User: The target is an IS200-like transposase from Methylophaga: MARLPRLVLPDQPLHIMHRGNNRQNIFENEEDMARILDDIAESRAKTDCQLHAYVVMTNHLHLLLSLKDKHELTVFMQSMTNRYVRYFNASRKRTGTIWENQWGQSV
The starting nanobody is: QVQLQESGGGLVQAGGSLRLSCAASGSVSGFVYVGWYRQAPGKQRELVAVILGGGIYYADSVKGRFTISRDNAKNTVYLQMDSLRPEDTAVYYCNAIEPSDPDPSYWGQGTQVTVSS

Structure prediction before any mutation:
């Protein structure tokens, strides 16, 4: 399936939404909430990311962030989502993906 | 189905104030993301201020001069603009996203703000 190009403008805030497959709940308890926040913090450490605001809902999250370019956005998102899926799968003794194929973004 | 309507724009002298309103109508119970954007002729649309959940963001160019707020009972978002400058001249748009379905986002038609020197 062809994917449309994503644009990142330096120092302009980007709104990100990312959601569980089939809108399933992926943030169900305090441990999950603490873990995704840790994953966000680790992913910021890998990039020069400014996180301005966030919300974690039960089946999706929202981020308002600024990054240098598309590469740093990709590194951030891959780090955050990969870390969380490994935790989620281990905690529920499952395998496979938990995230939709693509996140939503807008400038 | 949700409709957003901006109001409160107009012509004002530099150093003056305006308050923009963005009223939501239709079957909406609230928004997780509400924001104000602006676009001057020949420029890209830029983010001015956002409420995301309990957090608030302001662009550096407006910090200390603009205040975003909302009245959930009226489904209305406000942008108080003080100490206006000619470079604040633009069409101002409001944008909102529902908690349960971030697809689609909703946009107003815009309101013109003109700041004369």
């Amino acid at each position: 399936m062809a994917r449309l190009p994503r644009l990142v403008l330096p120092d302009q805030p980007l709104h990100i939404m990312h959601r569980g497959n089939n809108r399933q709940n992926i943030f169900e308890n305090e441990e999950d909430m603490a873990r995704i926040l840790d994953d966000i913090a680790e992913s910021r450490a890998k990039t020069d990311c400014q996180l301005h605001a966030y919300v974690v809902m039960t089946n999706h999250l929202h981020l308002l962030l600024s990054l240098k370019d598309k590469h740093e956005l990709t590194v951030f998102m891959q780090s955050m989502t990969n870390r969380y899926v490994r935790y989620f799968n281990a905690s529920r003794k499952r395998t496979g993906t938990i995230w939709e194929n693509q996140w939503g973004q807008s400038v | 189905q949700v409709q957003l309507q901006e109001s409160g724009g107009g012509l004002v002298q530099a150093g003056g104030s305006l308050r923009l309103s963005c009223a939501a109508s239709g079957s909406v119970s609230g928004f997780v993301y509400v924001g104000w954007y602006r676009q001057a002729p020949g420029k890209q649309r830029e983010l001015v201020a956002v409420i995301l959940g309990g957090g608030i963001y302001y662009a550096d160019s407006v910090k200390g001069r603009f205040t975003i707020s909302r009245d959930n009972a009226k489904n209305t978002v406000y942008l108080q603009m003080d100490s206006l400058r000619p470079e604040d001249t633009a069409v101002y748009y409001c944008n909102a996203i529902e908690p349960s379905d971030p697809d689609p986002s909703y946009w107003g038609q815009g309101t013109q703000v003109t700041v004369s020197s």
Where do they meet?

Model: Mainly on the target's strands. Binder Leu52 in CDR2 nestles among target Ala53, Tyr54, Val55, His62 and Leu63, while CDR3 aspartates pair with target Arg19 and Arg23. Numbering is sequential along each chain. All structures and binding effects here are computed, not measured.

User: What does L52F+Y57F do?

Model: Predicted binding is far weaker. In CDR2, Leu52 occupies that central patch and Tyr57 rests on target Pro13, His52 and Leu64. The mutant has no reliable placement, so neither phenylalanine's contacts can be read.

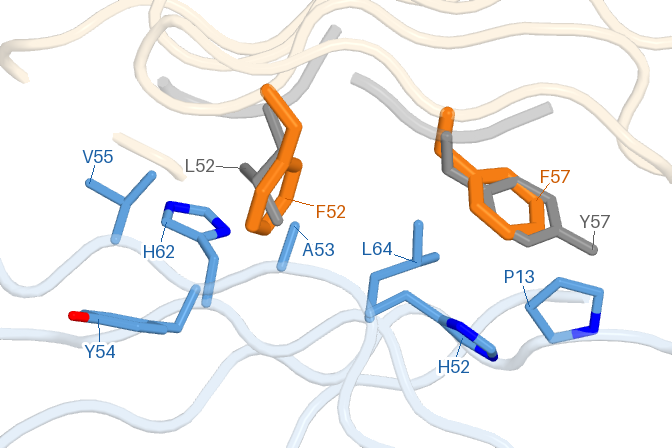
L52F+Y57F near target Pro13, Val55 and Leu64, with old side chains gray, new ones orange and target residues blue. Throughout, dashed lines are the polar contacts of just the one model drawn; some don't hold up in repeat predictions, and the text doesn't count them.

User: And P99E+S100E in CDR3?

Model: Predicted affinity rises, making this the baseline, the design subsequent mutants build on and are compared with. Binder position 99 trades a backbone hydrogen bond to target His60 for packing against Met57. Position 100 makes no lasting contact either way.

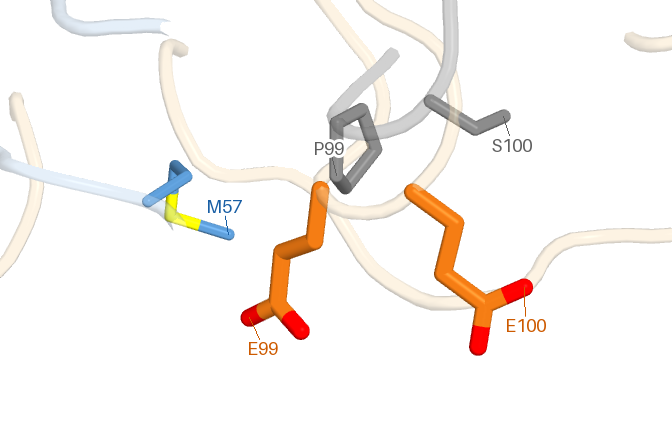
P99E+S100E beside target Met57.

User: What about Y57H+D101R?

Model: Predicted affinity falls sharply. The binder shifts, and its smaller His57 keeps target His52 and Leu64 but loses Pro13. Replacing Asp101 removes a salt bridge to target Arg23, which may repel the new arginine.

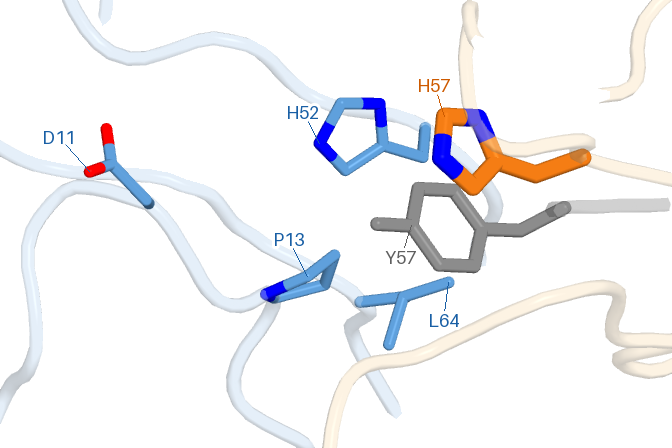
Y57H with target Pro13, His52 and Leu64.

User: How does G53M+P102L fare?

Model: Predicted binding is greatly reduced. Gly53 in CDR2 only grazes target Val55, whereas methionine lies against Val55 and Met57. In CDR3, Leu102 keeps proline's contact with target Met17 but loses His60. The binder moves and its Val32 and Leu52 lose packing, which may outweigh the gain.

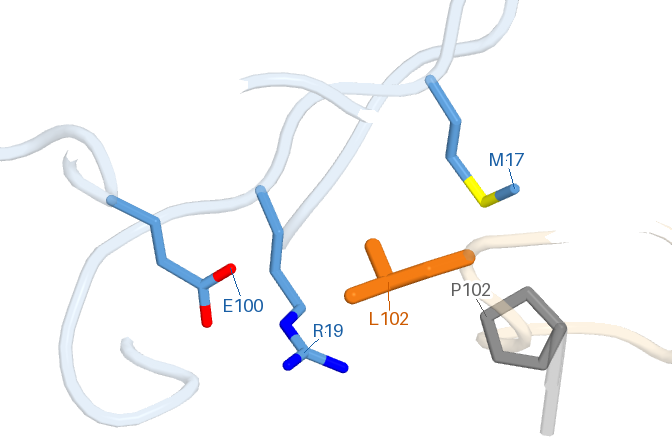
P102L near target Met17 and Arg19, with the old binder overlaid on the new pose.

User: What happens with V32D+Y33W in CDR1?

Model: Predicted affinity is much lower. Val32 normally meets target Val55 and His62, and Tyr33 meets target His15. Added charge and bulk may fit poorly here, but the mutant's position is too uncertain to tell.

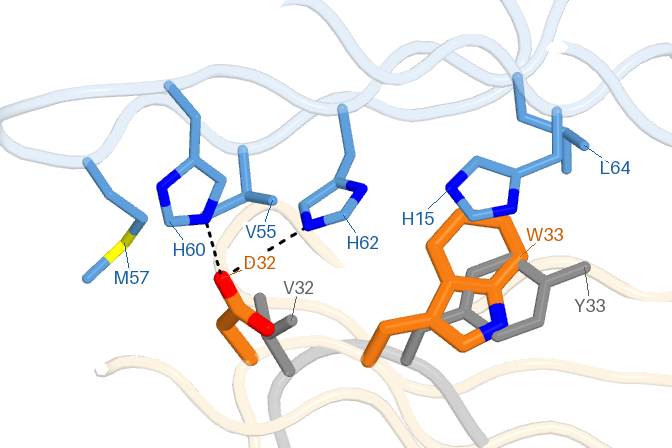
V32D+Y33W near target His15, Val55 and His62.

User: And G54E+Y57W in CDR2?

Model: Predicted binding is stronger, and the baseline takes both changes. Trp57 covers target Pro13, His52 and Leu64 as tyrosine does, with a broader ring, while binder position 54 still lacks a steady partner. Framework Leu47 gains a backbone hydrogen bond to target Gln12, and Leu52 takes over its contact with target Leu64. Binder Asp101 loses its bridge to target Arg23.

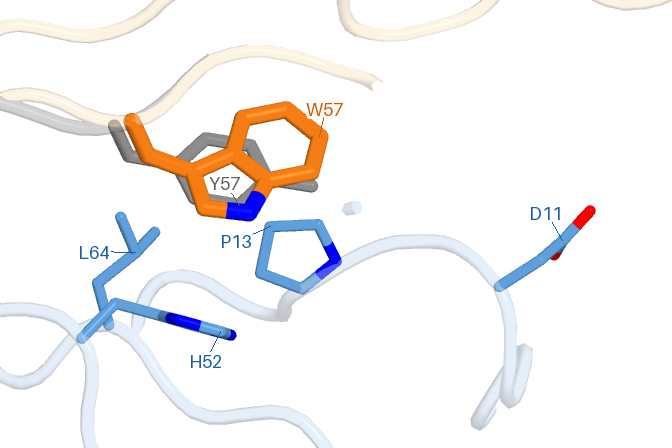
Y57W with target Pro13, His52 and Leu64.

User: What does V32Y+L52Y give?

Model: A large decrease in predicted affinity. Both original side chains sit against target Val55 and His62. Tyrosines may be too bulky to share that space, though no dependable pose emerges to show it.

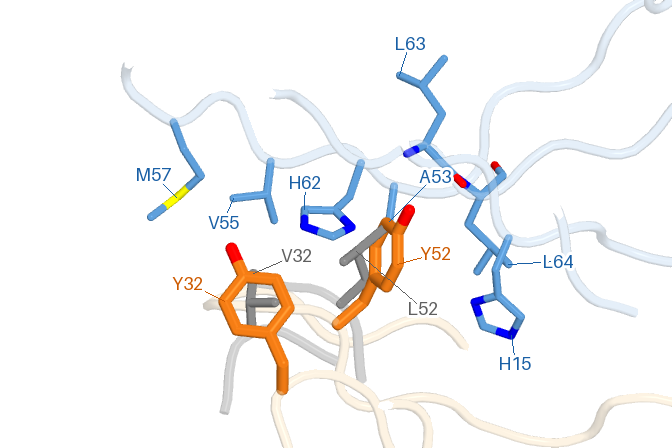
V32Y+L52Y around target Val55, His62 and Leu64.

User: How about V32R+I97Q?

Model: Predicted binding is much weaker. Arg32 keeps valine's partners and adds target Met57. In CDR3, Gln97 hydrogen-bonds to target His15, which isoleucine only brushes, but binder Leu47 loses its bond to target Gln12. Stripping water from the new polar groups may cost more than their contacts repay.

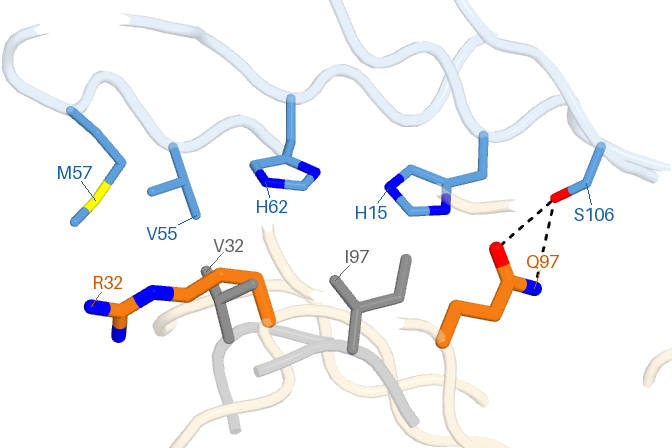
V32R+I97Q with target His15, Val55 and Met57.

User: And W57Y+E99K?

Model: Predicted binding is essentially unchanged, so the baseline stays. Tyr57 has tryptophan's partners and Lys99 still lies on target Met57, although the binder's Leu47 loses target Gln12 and its Leu52 loses target Leu64. Unless the changes offset each other, neither the larger ring nor the negative charge seems essential.

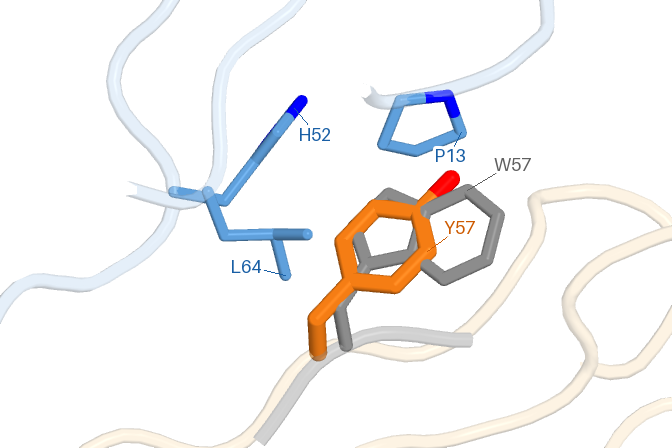
W57Y beside target Pro13, His52 and Leu64.

User: What about V32D+I97E?

Model: Predicted affinity decreases steeply. Asp32 gives up target Val55 and hydrogen-bonds to His60 and His62, while Glu97 bonds to target His15. CDR3 salt bridges rearrange, and binder Leu52 loses target Leu64. The new bonds probably fail to pay for partly burying the acids.

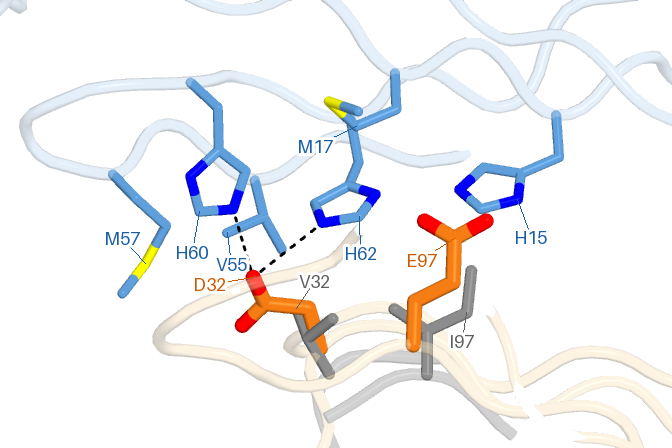
V32D+I97E among target His15, His60 and His62.

User: How does L52F+I97F compare?

Model: Its predicted affinity is far lower. Phe52 retains leucine's partners and adds target His15, and Phe97 reaches target His15, Met17 and Ser106. However, binder Trp57 loses target Leu64, and Leu47 and Asp103 lose their links to target Gln12 and Arg23. The rings may disturb the surrounding fit.

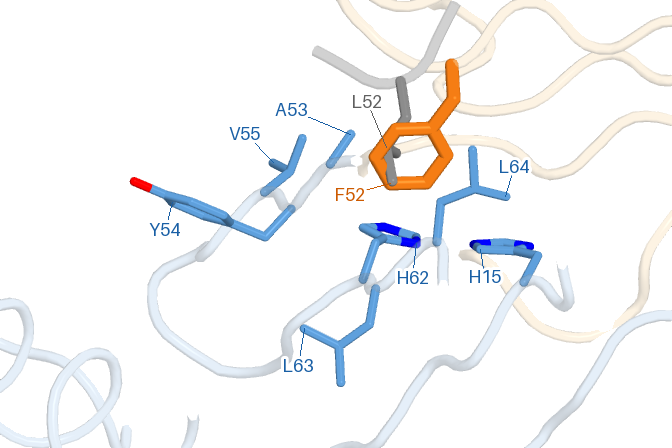
L52F with target His15, Val55, His62 and Leu64.

User: And G53P+D103E?

Model: Predicted affinity stays about level, and neither change is kept. In CDR3, Glu103 preserves aspartate's salt bridges to target Arg19 and Arg23, suggesting either acid serves. Pro53 settles on target Val55 and binder Glu54 bonds to the backbone of target Tyr54, perhaps balancing contacts lost by binder Leu47 and Leu52.

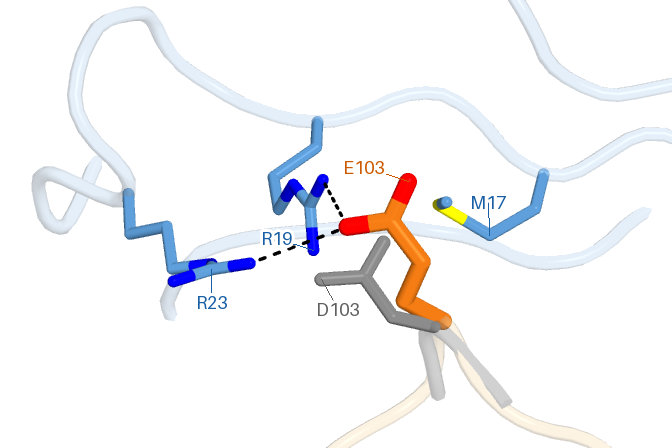
D103E near target Arg19 and Arg23.

User: What does L52A+D103S do?

Model: Predicted binding is sharply reduced. Alanine only skims target Ala53 and Leu64, probably leaving leucine's space underfilled. The short, neutral serine cannot replace the salt bridges to target Arg19 and Arg23.

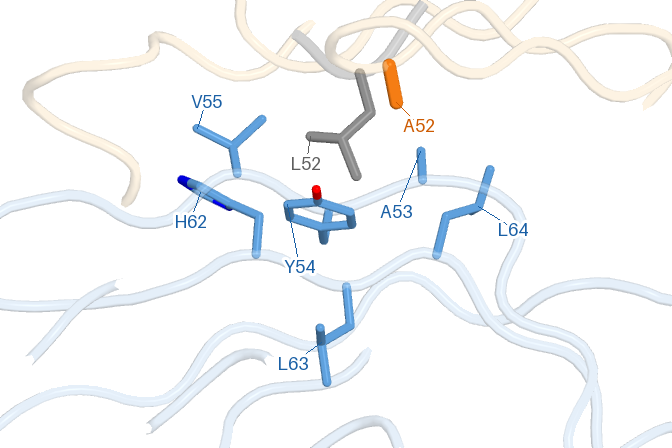
L52A facing target Ala53, Val55 and Leu64.

User: What about V50A+S105D?

Model: Predicted binding is improved, and this becomes the baseline. In CDR2, Ala50 has less contact than valine with target Leu64, while CDR3 position 105 has no steady partner before or after. Binder Ile97 now rests on target His15, but the contacts do not clearly explain the gain.

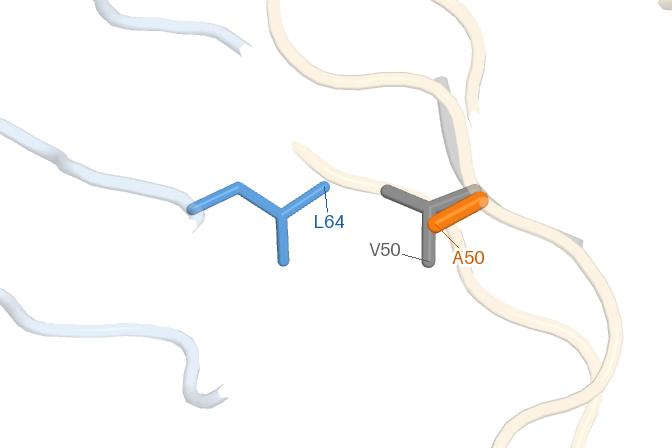
V50A beside target Leu64.

User: And Y33G+L52I?

Model: Predicted affinity falls a long way. Glycine removes the ring lying on target His15, and Ile52 holds only target Tyr54 and Leu64. Isoleucine matches leucine in size but branches nearer the backbone, so shape may matter here.

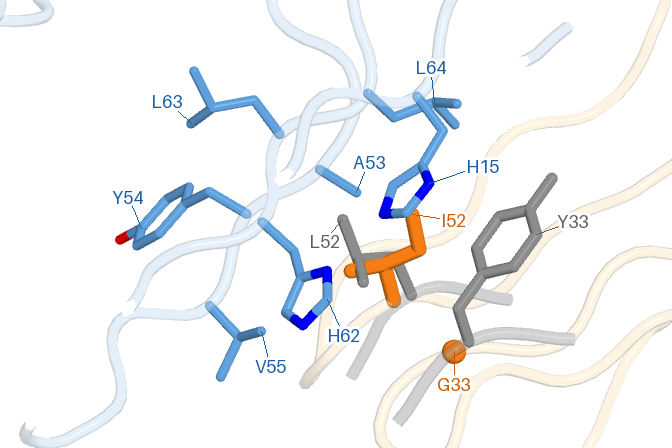
Y33G+L52I with target His15, Tyr54 and Leu64.

User: How does I97Y+P102L fare?

Model: Predicted binding is weaker. Tyr97 meets target His15 just as isoleucine does, but Leu102 loses proline's contact with target His60, and binder Asp103 loses target Arg23. Proline's rigidity may help position CDR3.

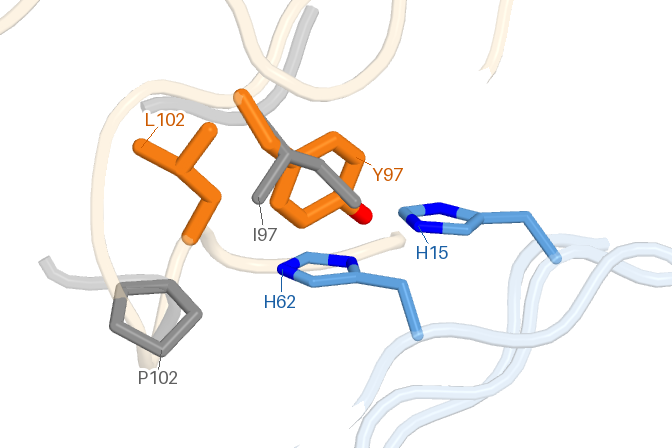
I97Y+P102L near target His15 and His62, with the old binder overlaid on the new pose.

User: What happens with L52E+G53L?

Model: Predicted affinity is much lower. The mutant cannot be placed reliably. Plausibly, glutamate suits Leu52's largely nonpolar patch poorly, and leucine crowds the spot where Gly53 grazes target Val55.

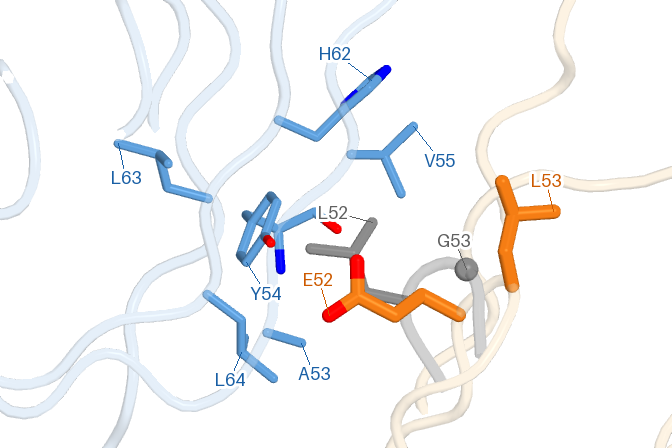
L52E+G53L overlaid on the earlier pose, near target Val55, His62 and Leu64.

User: And V32N+G55W?

Model: Predicted binding is far weaker. The polar Asn32 makes only glancing contact where valine fits against target Val55 and His62. In CDR2, Trp55 goes beyond glycine's light touch on target Ala53, covering it and Tyr54 and bonding to the latter's backbone. That apparently cannot compensate, and binder Leu52 and Glu99 also lose target Leu64 and Met57, respectively.

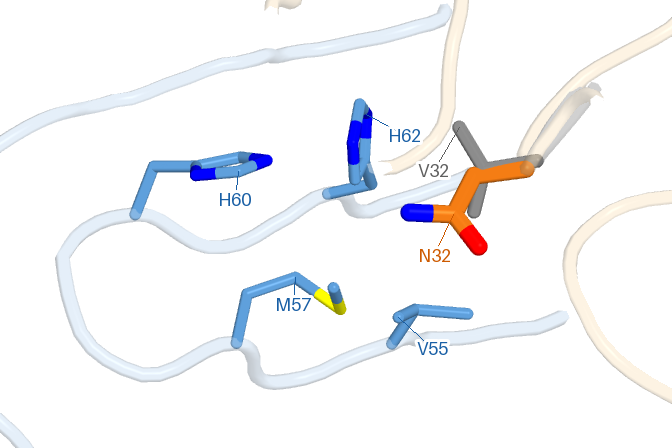
V32N among target Val55, Met57, His60 and His62.

User: Which design is best overall?

Model: The one carrying V50A+G54E+Y57W+P99E+S100E+S105D, which has a confidently modelled interface and far higher predicted affinity than the start: QVQLQESGGGLVQAGGSLRLSCAASGSVSGFVYVGWYRQAPGKQRELVAAILGEGIWYADSVKGRFTISRDNAKNTVYLQMDSLRPEDTAVYYCNAIEEEDPDPDYWGQGTQVTVSS

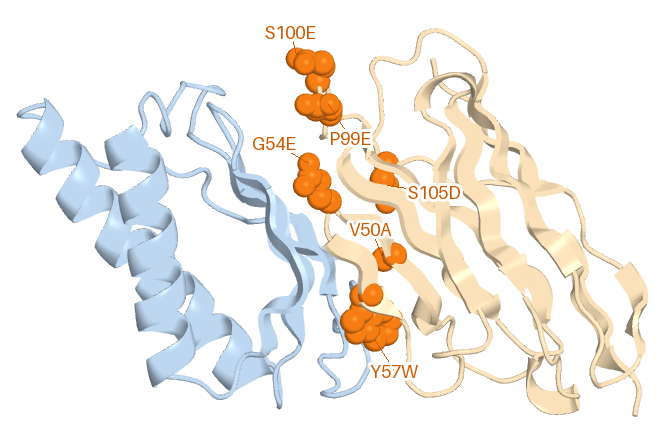
The final complex, with the target pale blue, the binder pale orange and side chains that differ from the start as orange spheres.

User: What does this target want from a binder?

Model: The changes come in pairs, so individual preferences are inferences. The predictions favor a snug nonpolar core, with binder Leu52 on the strand surface around target Val55, His62 and Leu64, and Val32 alongside. Around it, they favor tryptophan or tyrosine at binder position 57, Tyr33 and Ile97 against target His15, Pro102 by target His60, and an acid at 103 facing target Arg19 and Arg23. Framework Tyr37 and Leu47 also contact target Val107 and Pro13, respectively, but are never varied.

Every improvement adds an acid without a steady contact, at binder position 54, 100 or 105. That hints at a longer-range charge effect, though no mutant isolates it.

The predictions argue against resizing, rebranching or charging Leu52, and against polar or bulky replacements at binder positions 32 and 97, even when they add contacts.